# Mutating a nanobody against a Streptosporangiales O-methyltransferase

The target, an O-methyltransferase from Streptosporangiales: MEVGSGCGVSGVYLMRGMPKDAVLTSVDIEPEHQRLAKQAYREAGLSGFRTRMIIGPALEVLPRLTDGAYDMVFCDAAKREYPEYLVDALRLLRPGGVVAFDNALWHDRVADPDRRDPDTEAIREVHRMIREDDRLVPLLIPVGDGLLCAVRRD

The starting nanobody, numbered sequentially along its chain: QVQLQESGGGLVQTGGSLRLSCKASGRTSDLLSMAWSRQAPGKQREFVASILLRIGIPYYSGSVKGRFTVSRDNAKETVYLQMNDLKPEDSAVYYCAARRYYGPPHSADGYDYWGRGTQVTVSS

Predicted complex (target, then binder):
């Protein structure tokens, strides 16, 4: 699953790592992002993959999705919503599934104690939540703007 | 075992203001967030605003952004909804909701606890 389709760039990378019988579920509030994403999938030769495009606010869509039905949840939407996405991801993932948060270093703002804007504070909070949750195995990958991962144990 | 009690609803003229309160009691230490939803007659319940309790970060639906402000007072275990520039389409029963970080799967709405609601009526 992907939260925040954008123009389809992350969706293309996710599908290249998937088995051909897997499904990408993509949630975005903006229909134009999803149209561009489908076009990008076609141009990348990924039209054979099954995709499920859902238009709506992530906080309204995610609670309605099936428990334990997902192998991976990738979060790249509103940064100030990341703590809520973690709770949804823990419900949606099967045991051994992975949640990932993009922009986890947030232009190095997360490490600067003087940065207190809402997006930075929310990213810090999701770092704390993952660190303190014994159901999760954390991993921070320092590529791009940081990728914070957690594996759901049992 | 969290109980939510809304207050502050009533009748107000278009352009007016109201402040709703929601007091949480019971095992409140496990709460991640509290939220406001509303339901007008014949319509589905819709999200209005939420706030992360630990860090105070708010989130708003597009229909209320810029007019409504959600805030929290953790010492009183209370969340507020300041509603300004009220319009007739804001008339609804307003519900307080709360979400746990830990626990079994949620209901379809993603919230574990709900209040009984408070009526807000905006007259022309």
């Amino acid at each position: 699953m992907e939260v925040g389709s954008g123009c389809g760039v992350s969706g293309v990378y996710l599908m290249r790592g998937m088995p051909k019988d897997a499904v990408l579920t993509s949630v975005d509030i903006e229909p134009e992002h999803q149209r561009l994403a489908k076009q990008a999938y076609r141009e990348a030769g990924l039209s054979g993959f099954r995709t499920r495009m859902i238009i709506g606010p992530a906080l309204e869509v995610l609670p309605r999705l099936t428990d334990g039905a997902y192998d991976m949840v990738f979060c790249d939407a509103a940064k100030r919503e990341y703590p809520e996405y973690l709770v949804d991801a823990l419900r949606l993932l099967r045991p051994g599934g992975v949640v990932a948060f993009d922009n986890a270093l947030w232009h190095d703002r997360v490490a600067d104690p003087d940065r207190r804007d809402p997006d930075t504070e929310a990213i810090r909070e999701v770092h704390r939540m993952i660190r303190e949750d014994d159901r999760l195995v954390p991993l921070l990958i320092p590529v791009g703007d940081g990728l914070l991962c957690a594996v759901r144990r049992d | 075992q969290v109980q939510l009690q809304e207050s502050g609803g009533g009748l107000v003229q278009t352009g007016g203001s109201l402040r709703l309160s929601c007091k949480a009691s019971g095992r409140t230490s496990d709460l991640l967030s509290m939220a406001w939803s509303r339901q007008a007659p014949g319509k589905q319940r819709e999200f209005v605003a939420s706030i992360l309790l630990r860090i105070g970060i708010p989130y708003y639906s597009g229909s209320v952004k810029g007019r409504f402000t959600v805030s929290r007072d953790n010492a009183k275990e209370t969340v507020y909804l300041q509603m300004n520039d009220l319009k007739p389409e804001d008339s609804a029963v307003y519900y307080c909701a709360a979400r746990r970080y830990y626990g079994p799967p949620h209901s379809a709405d993603g919230y574990d606890y709900w209040g009984r609601g408070t009526q807000v009526t905006v007259s022309s």

All structures and binding effects described here are computed, not measured.

## 1. Tyr101Ile and Gly103Pro

This CDR3 mutant is predicted to bind better than the starting design and becomes the incumbent. Tyr101 lay against the target's Leu86, Val87, Leu90 and Met129 and hydrogen-bonded to Asp133, whereas isoleucine only grazes that area. Pro103 gains a contact with target Val87, and binder Ile55 reaches target Ala122. Proline's packing and rigidity may outweigh the lost contacts.

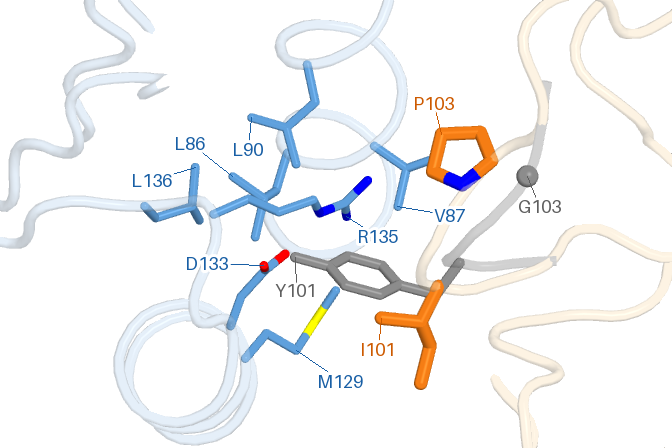
Tyr101Ile and Gly103Pro near target Val87, Met129 and Asp133, with old side chains gray, new ones orange and target residues blue. In every panel, a dashed line is a polar contact in that particular model; the discussion ignores those that don't recur across predictions.

## 2. Ile101Tyr, Asp109Gly and Gly110Met

With these CDR3 mutations, the nanobody is less likely to bind, by the model. Tyr101 meets target Met129 and Met110 meets target Leu59 and Pro63, but Asp109's salt bridge to target Arg64 disappears. Binder Phe47 and Ile57 also lose contacts, so the new packing may not cover the cost.

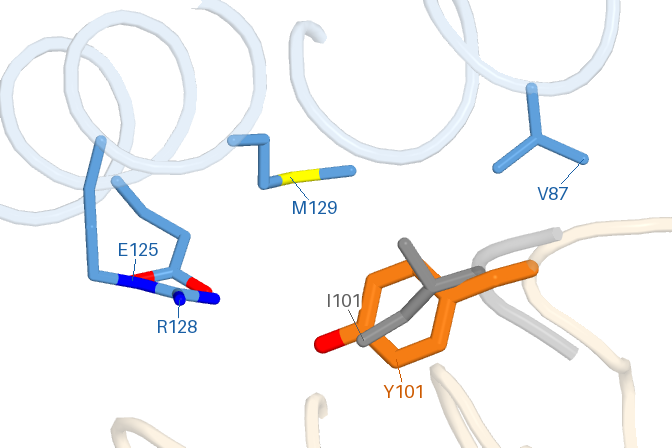
Ile101Tyr beside target Val87 and Met129.

## 3. Ser33Thr and Leu52Ile

The pair is predicted to bind worse. In CDR1, Thr33 preserves serine's hydrogen bond to target Glu84 and adds packing. In CDR2, Ile52 keeps leucine's contact with target Pro83 but loses Glu84. Both new side chains branch close to the backbone, which may fit poorly here.

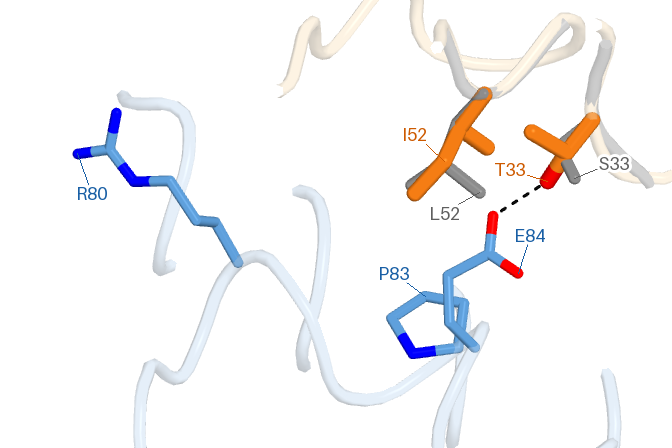
Ser33Thr and Leu52Ile by target Pro83 and Glu84.

## 4. Ile57Phe, Tyr59Val and Ile101Thr

Predicted binding is far worse. In CDR2, Phe57 retains target Pro118 but trades Arg80 and Ala122 for Glu121. Val59, shorter than tyrosine, gives up packing on target Leu59 and only brushes Glu81. Thr101 is as loosely engaged as isoleucine, suggesting that the damage lies mainly in CDR2.

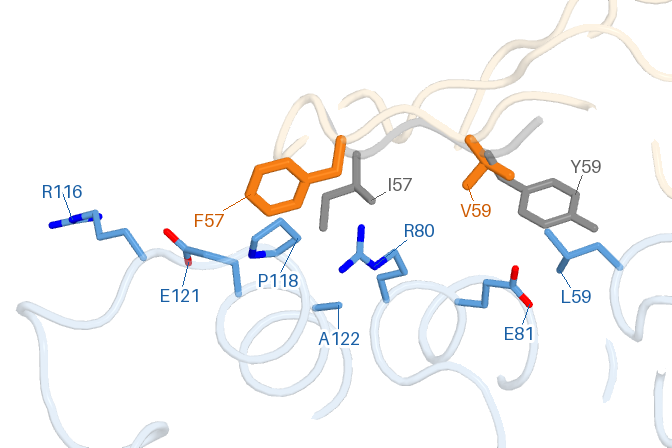
Ile57Phe and Tyr59Val near target Leu59, Glu81 and Pro118.

## 5. Tyr59Val and Arg99Met

By the model, this mutant is far less likely to bind, and it has no reliable pose. In the incumbent, CDR3's Arg99 forms salt bridges with the target's Glu84 and Asp88, hydrogen-bonds to the Glu84 backbone and rests on Val87. Uncharged methionine cannot replace those bridges, and shortening Tyr59 probably compounds the loss.

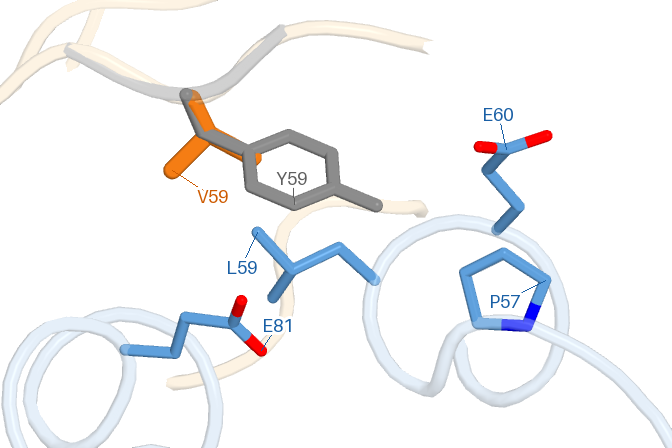
Tyr59Val laid onto the incumbent's pose, near target Leu59 and Glu81.

## 6. Tyr59Ser, Arg99Lys and Ser107Asp

This combination is predicted to bind worse. Lys99 keeps both salt bridges but not the backbone hydrogen bond, so charge may be only part of arginine's value. Ser59 hydrogen-bonds to target Glu81 but leaves target Leu59, while CDR3 position 107 stays peripheral. Binder Ile55 and Ile57 also lose some packing.

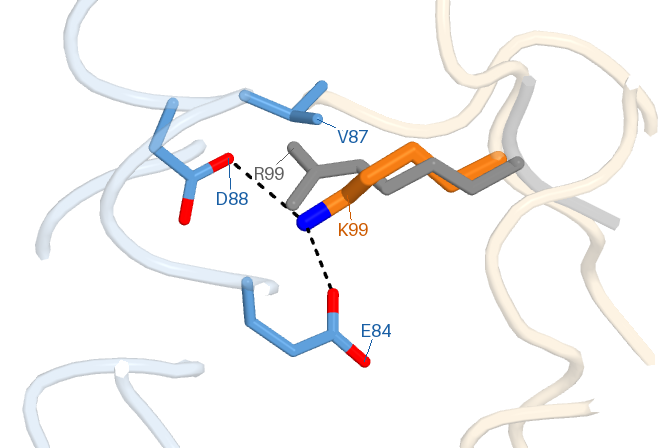
Arg99Lys with target Glu84, Val87 and Asp88.

## 7. Ile101Arg, Tyr102Arg and Asp109Glu

The mutant is less likely to bind, by the model, and adopts a different pose. Tyr102's packing on target Asp133 and Arg135 vanishes, as does Asp109's salt bridge to target Arg64. None of the new side chains finds a firm partner. Two added positive charges may be unwelcome near target Arg135.

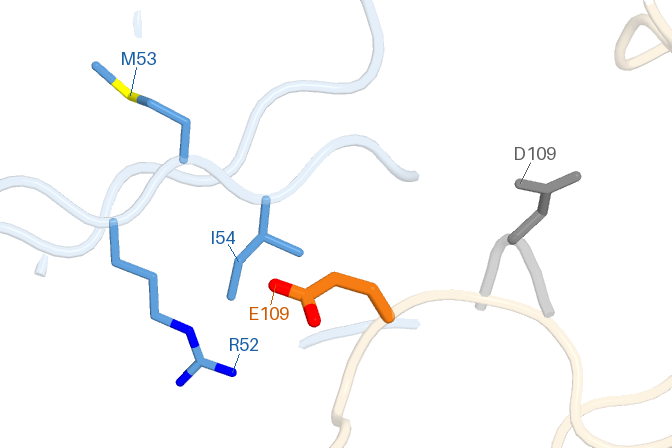
Asp109Glu near target Met53 and Ile54, with the incumbent laid onto the new pose.

## 8. Tyr59Arg, Ile101Tyr and Ser107Ala

This mutant is predicted to bind better and becomes the incumbent. Arg59 packs on target Leu59 and Glu81 as tyrosine did, and its charge may suit the acidic surroundings, although no salt bridge appears. Tyr101 sits more firmly on target Met129 than isoleucine did. Ala107 makes no lasting contact, and binder Phe47 leaves target Glu60. No single mutation can be credited.

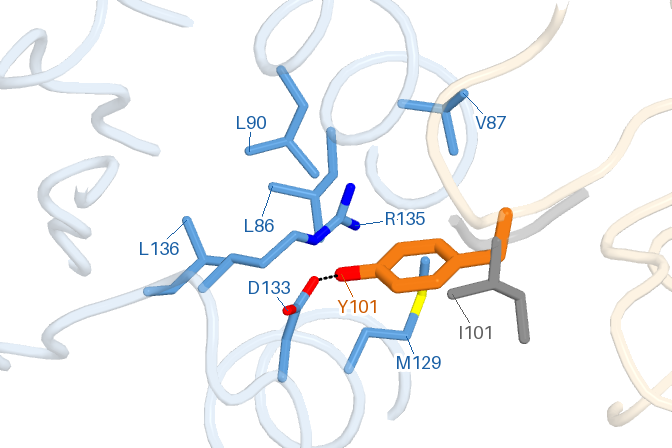
Ile101Tyr among target Val87, Leu90, Met129 and Asp133.

## 9. Ile57Val, Tyr102Pro and Pro104Gly

By the model, these mutations make binding more likely, and all three carry forward. Val57 keeps target Arg80 and Pro118 while releasing Glu121 and Ala122. Pro102 takes over tyrosine's contact with target Arg135, position 104 remains unengaged, and CDR2's Arg54 gains packing on target Glu125. The contacts explain little, though moving a proline may favor a suitable CDR3 shape.

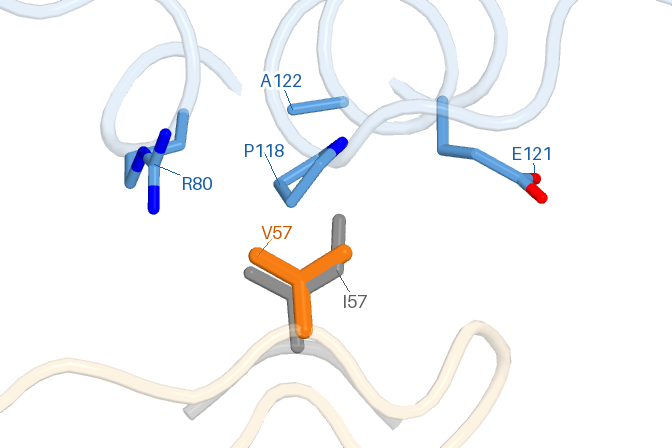
Ile57Val beside target Arg80 and Pro118.

## 10. Leu32Val, Val57Tyr and Pro102Glu

The result is predicted to bind far worse. CDR1's Leu32 touched target Pro83, Glu84 and Met129, whereas valine packs only on Val87. Tyr57 leaves target Arg80 and hydrogen-bonds to the Arg116 backbone. Glu102 forms a salt bridge with target Arg135, but binder Pro103 slips from target Val87 and Leu90 to Arg91. The new polar bonds apparently cannot repay the lost hydrophobic packing.

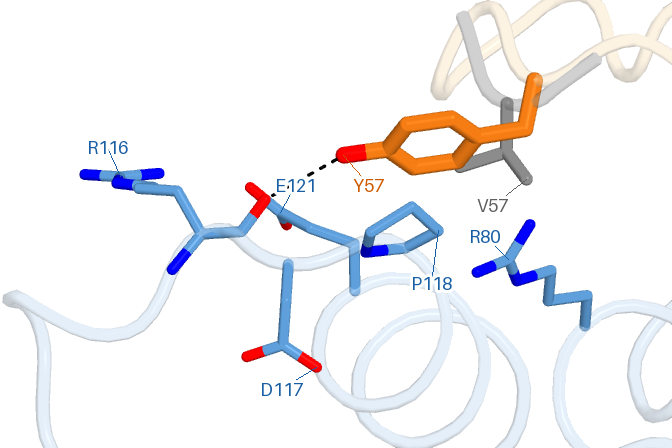
Val57Tyr near target Arg80, Arg116 and Pro118.

## 11. Leu52Lys and Val57Met

Binding is far less likely, by the model, and no dependable pose emerges. Lysine puts a charge where leucine lay against target Pro83 and Glu84, perhaps a costly burial despite the nearby acid. Methionine may also be too long for valine's place by target Arg80 and Pro118.

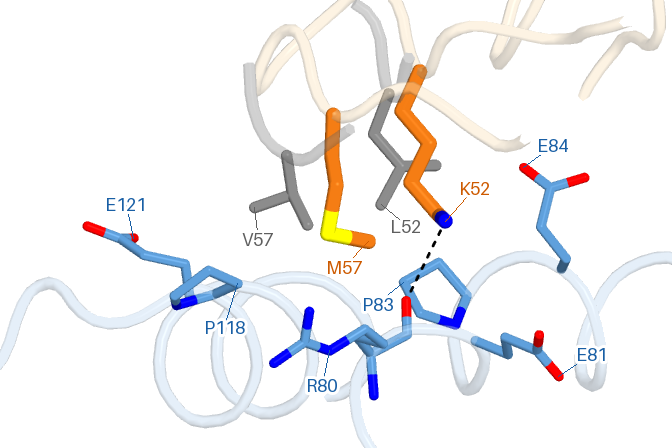
Leu52Lys and Val57Met with target Arg80, Pro83, Glu84 and Pro118.

## 12. Ser33Ala, Ser50Leu and Arg99Pro

This mutant is predicted to bind far worse, and its placement is uncertain. Alanine cannot supply Ser33's hydrogen bond to target Glu84, nor proline Arg99's salt bridges, so that glutamate is probably deprived of both polar partners. CDR2's Ser50 had no stable contact, leaving leucine's role unclear.

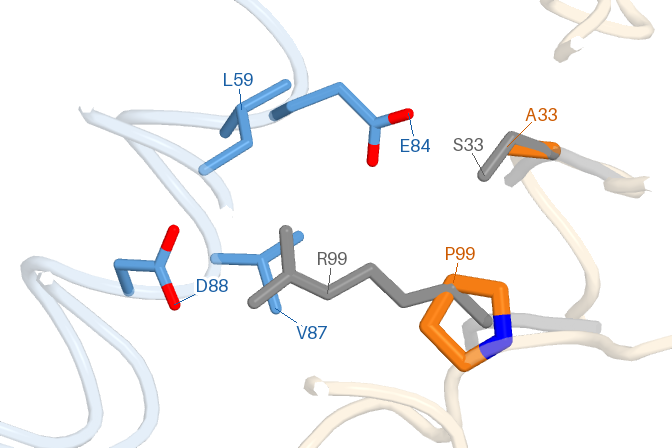
Ser33Ala and Arg99Pro laid onto the incumbent's pose, by target Glu84 and Asp88.

## 13. Arg59Val, Arg99Met and Tyr101Ile

The model rates this mutant far less likely to bind and cannot place it with confidence. Two positive charges are removed from an acidic face of the target. Also gone is Tyr101, which in the incumbent again spans target Leu86, Val87, Leu90 and Met129 and hydrogen-bonds to Asp133. Ile101 was tolerated earlier, so suspicion falls mainly on the lost arginines.

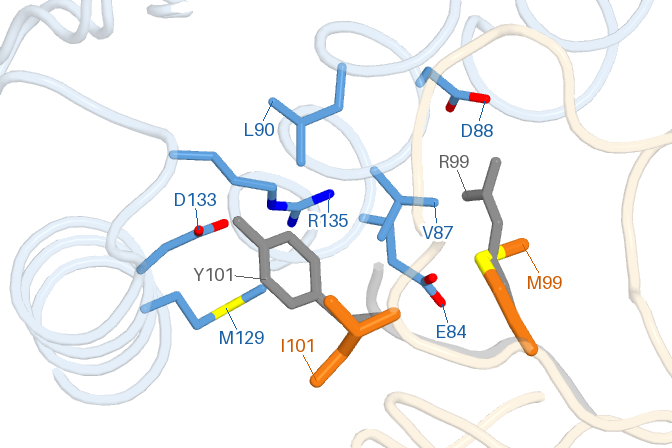
Arg99Met and Tyr101Ile laid onto the incumbent's pose, near target Glu84, Asp88 and Met129.

## 14. Val57Ile, Tyr101Arg and Pro103Gly

Predicted binding is worse, and the pose shifts. Ile57 matches valine's contacts, but Arg101 abandons the hydrophobic patch and lies near the like-charged target Arg128. Gly103 gives up proline's hold on target Val87 and Leu90. Binder Pro102 moves from target Arg135 onto that patch, apparently without compensating.

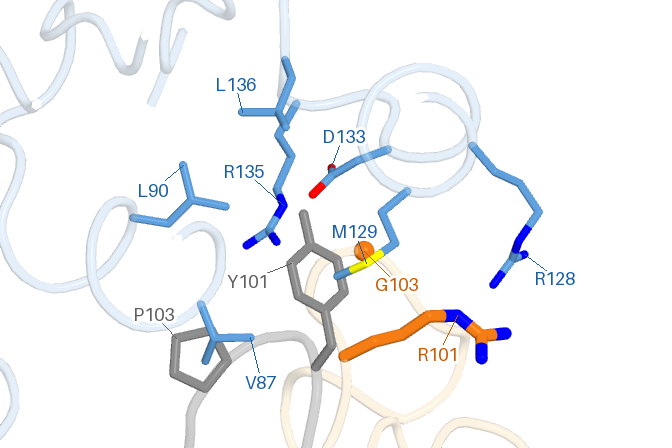
Tyr101Arg and Pro103Gly around target Val87, Leu90 and Arg128.

## 15. Arg99Ser, Tyr101Phe and Gly110Pro

These mutations are predicted to make binding far worse. Phe101 preserves tyrosine's packing without its hydrogen bond, and Pro110 settles on target Pro63. Ser99, however, makes none of arginine's contacts, and binder Ser33 loses its bond to target Glu84. Binder Arg59 now bridges to that glutamate, but seems a poor substitute for Arg99.

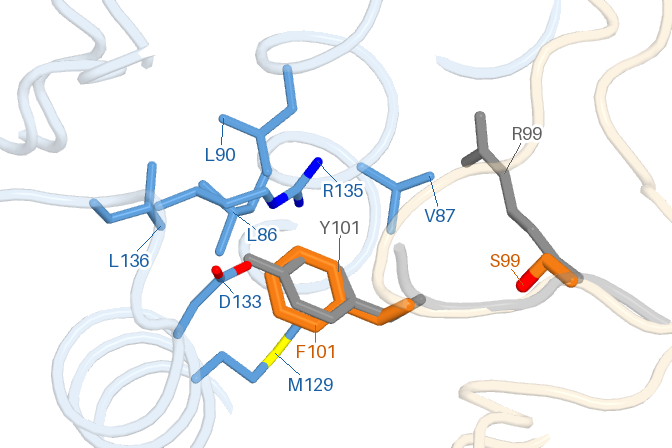
Arg99Ser and Tyr101Phe with target Val87, Leu90 and Asp133.

## 16. Arg54Lys, Arg99Asp and Gly110Trp

This mutant is far less likely to bind, by the model, and lacks a credible pose. Asp99 would face target Glu84 and Asp88 with a repelling charge, the likeliest cause. Lysine could keep Arg54's salt bridge to target Glu125, while tryptophan adds considerable bulk where Gly110 skimmed target Pro63.

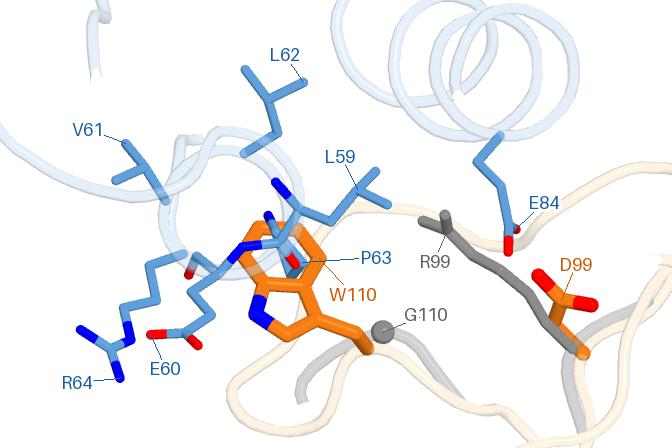
Arg99Asp and Gly110Trp laid onto the incumbent's pose, near target Pro63 and Glu84.

## The resulting design and what the predictions favor

The best design is mutant 9: QVQLQESGGGLVQTGGSLRLSCKASGRTSDLLSMAWSRQAPGKQREFVASILLRIGVPRYSGSVKGRFTVSRDNAKETVYLQMNDLKPEDSAVYYCAARRYPPGPHAADGYDYWGRGTQVTVSS

It differs from the start by Ile57Val, Tyr59Arg, Tyr102Pro, Gly103Pro, Pro104Gly and Ser107Ala. It is predicted to bind far better, with a confidently modelled interface.

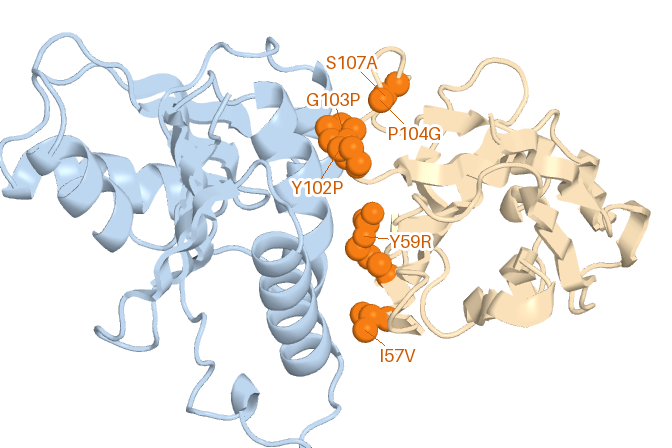
The final complex, with the target pale blue, the nanobody pale orange and side chains that differ from the start as orange spheres.

The predictions favor binder Arg99 against the target's Glu84 and Asp88, supported by Ser33's hydrogen bond. Every mutant lacking that arginine fared worse, although each carried other mutations too.

Around this charged center, the favored binder places Leu32 and Leu52 on target Pro83 and Glu84. Its Tyr101 and Pro103 cover the hydrophobic patch around target Val87 and Leu90, with Pro102 against target Arg135. In CDR2, Arg54 pairs with target Glu125 and Ile55 packs alongside. Position 57 suits a compact valine or isoleucine against target Pro118, and position 59 a long arginine or tyrosine reaching target Leu59 and Glu81.

With the caution that mutations were tried in groups, the predictions argue against neutral or acidic residues at binder position 99, short ones at 59, long or aromatic ones at 57, and positive charges at 52 or 101.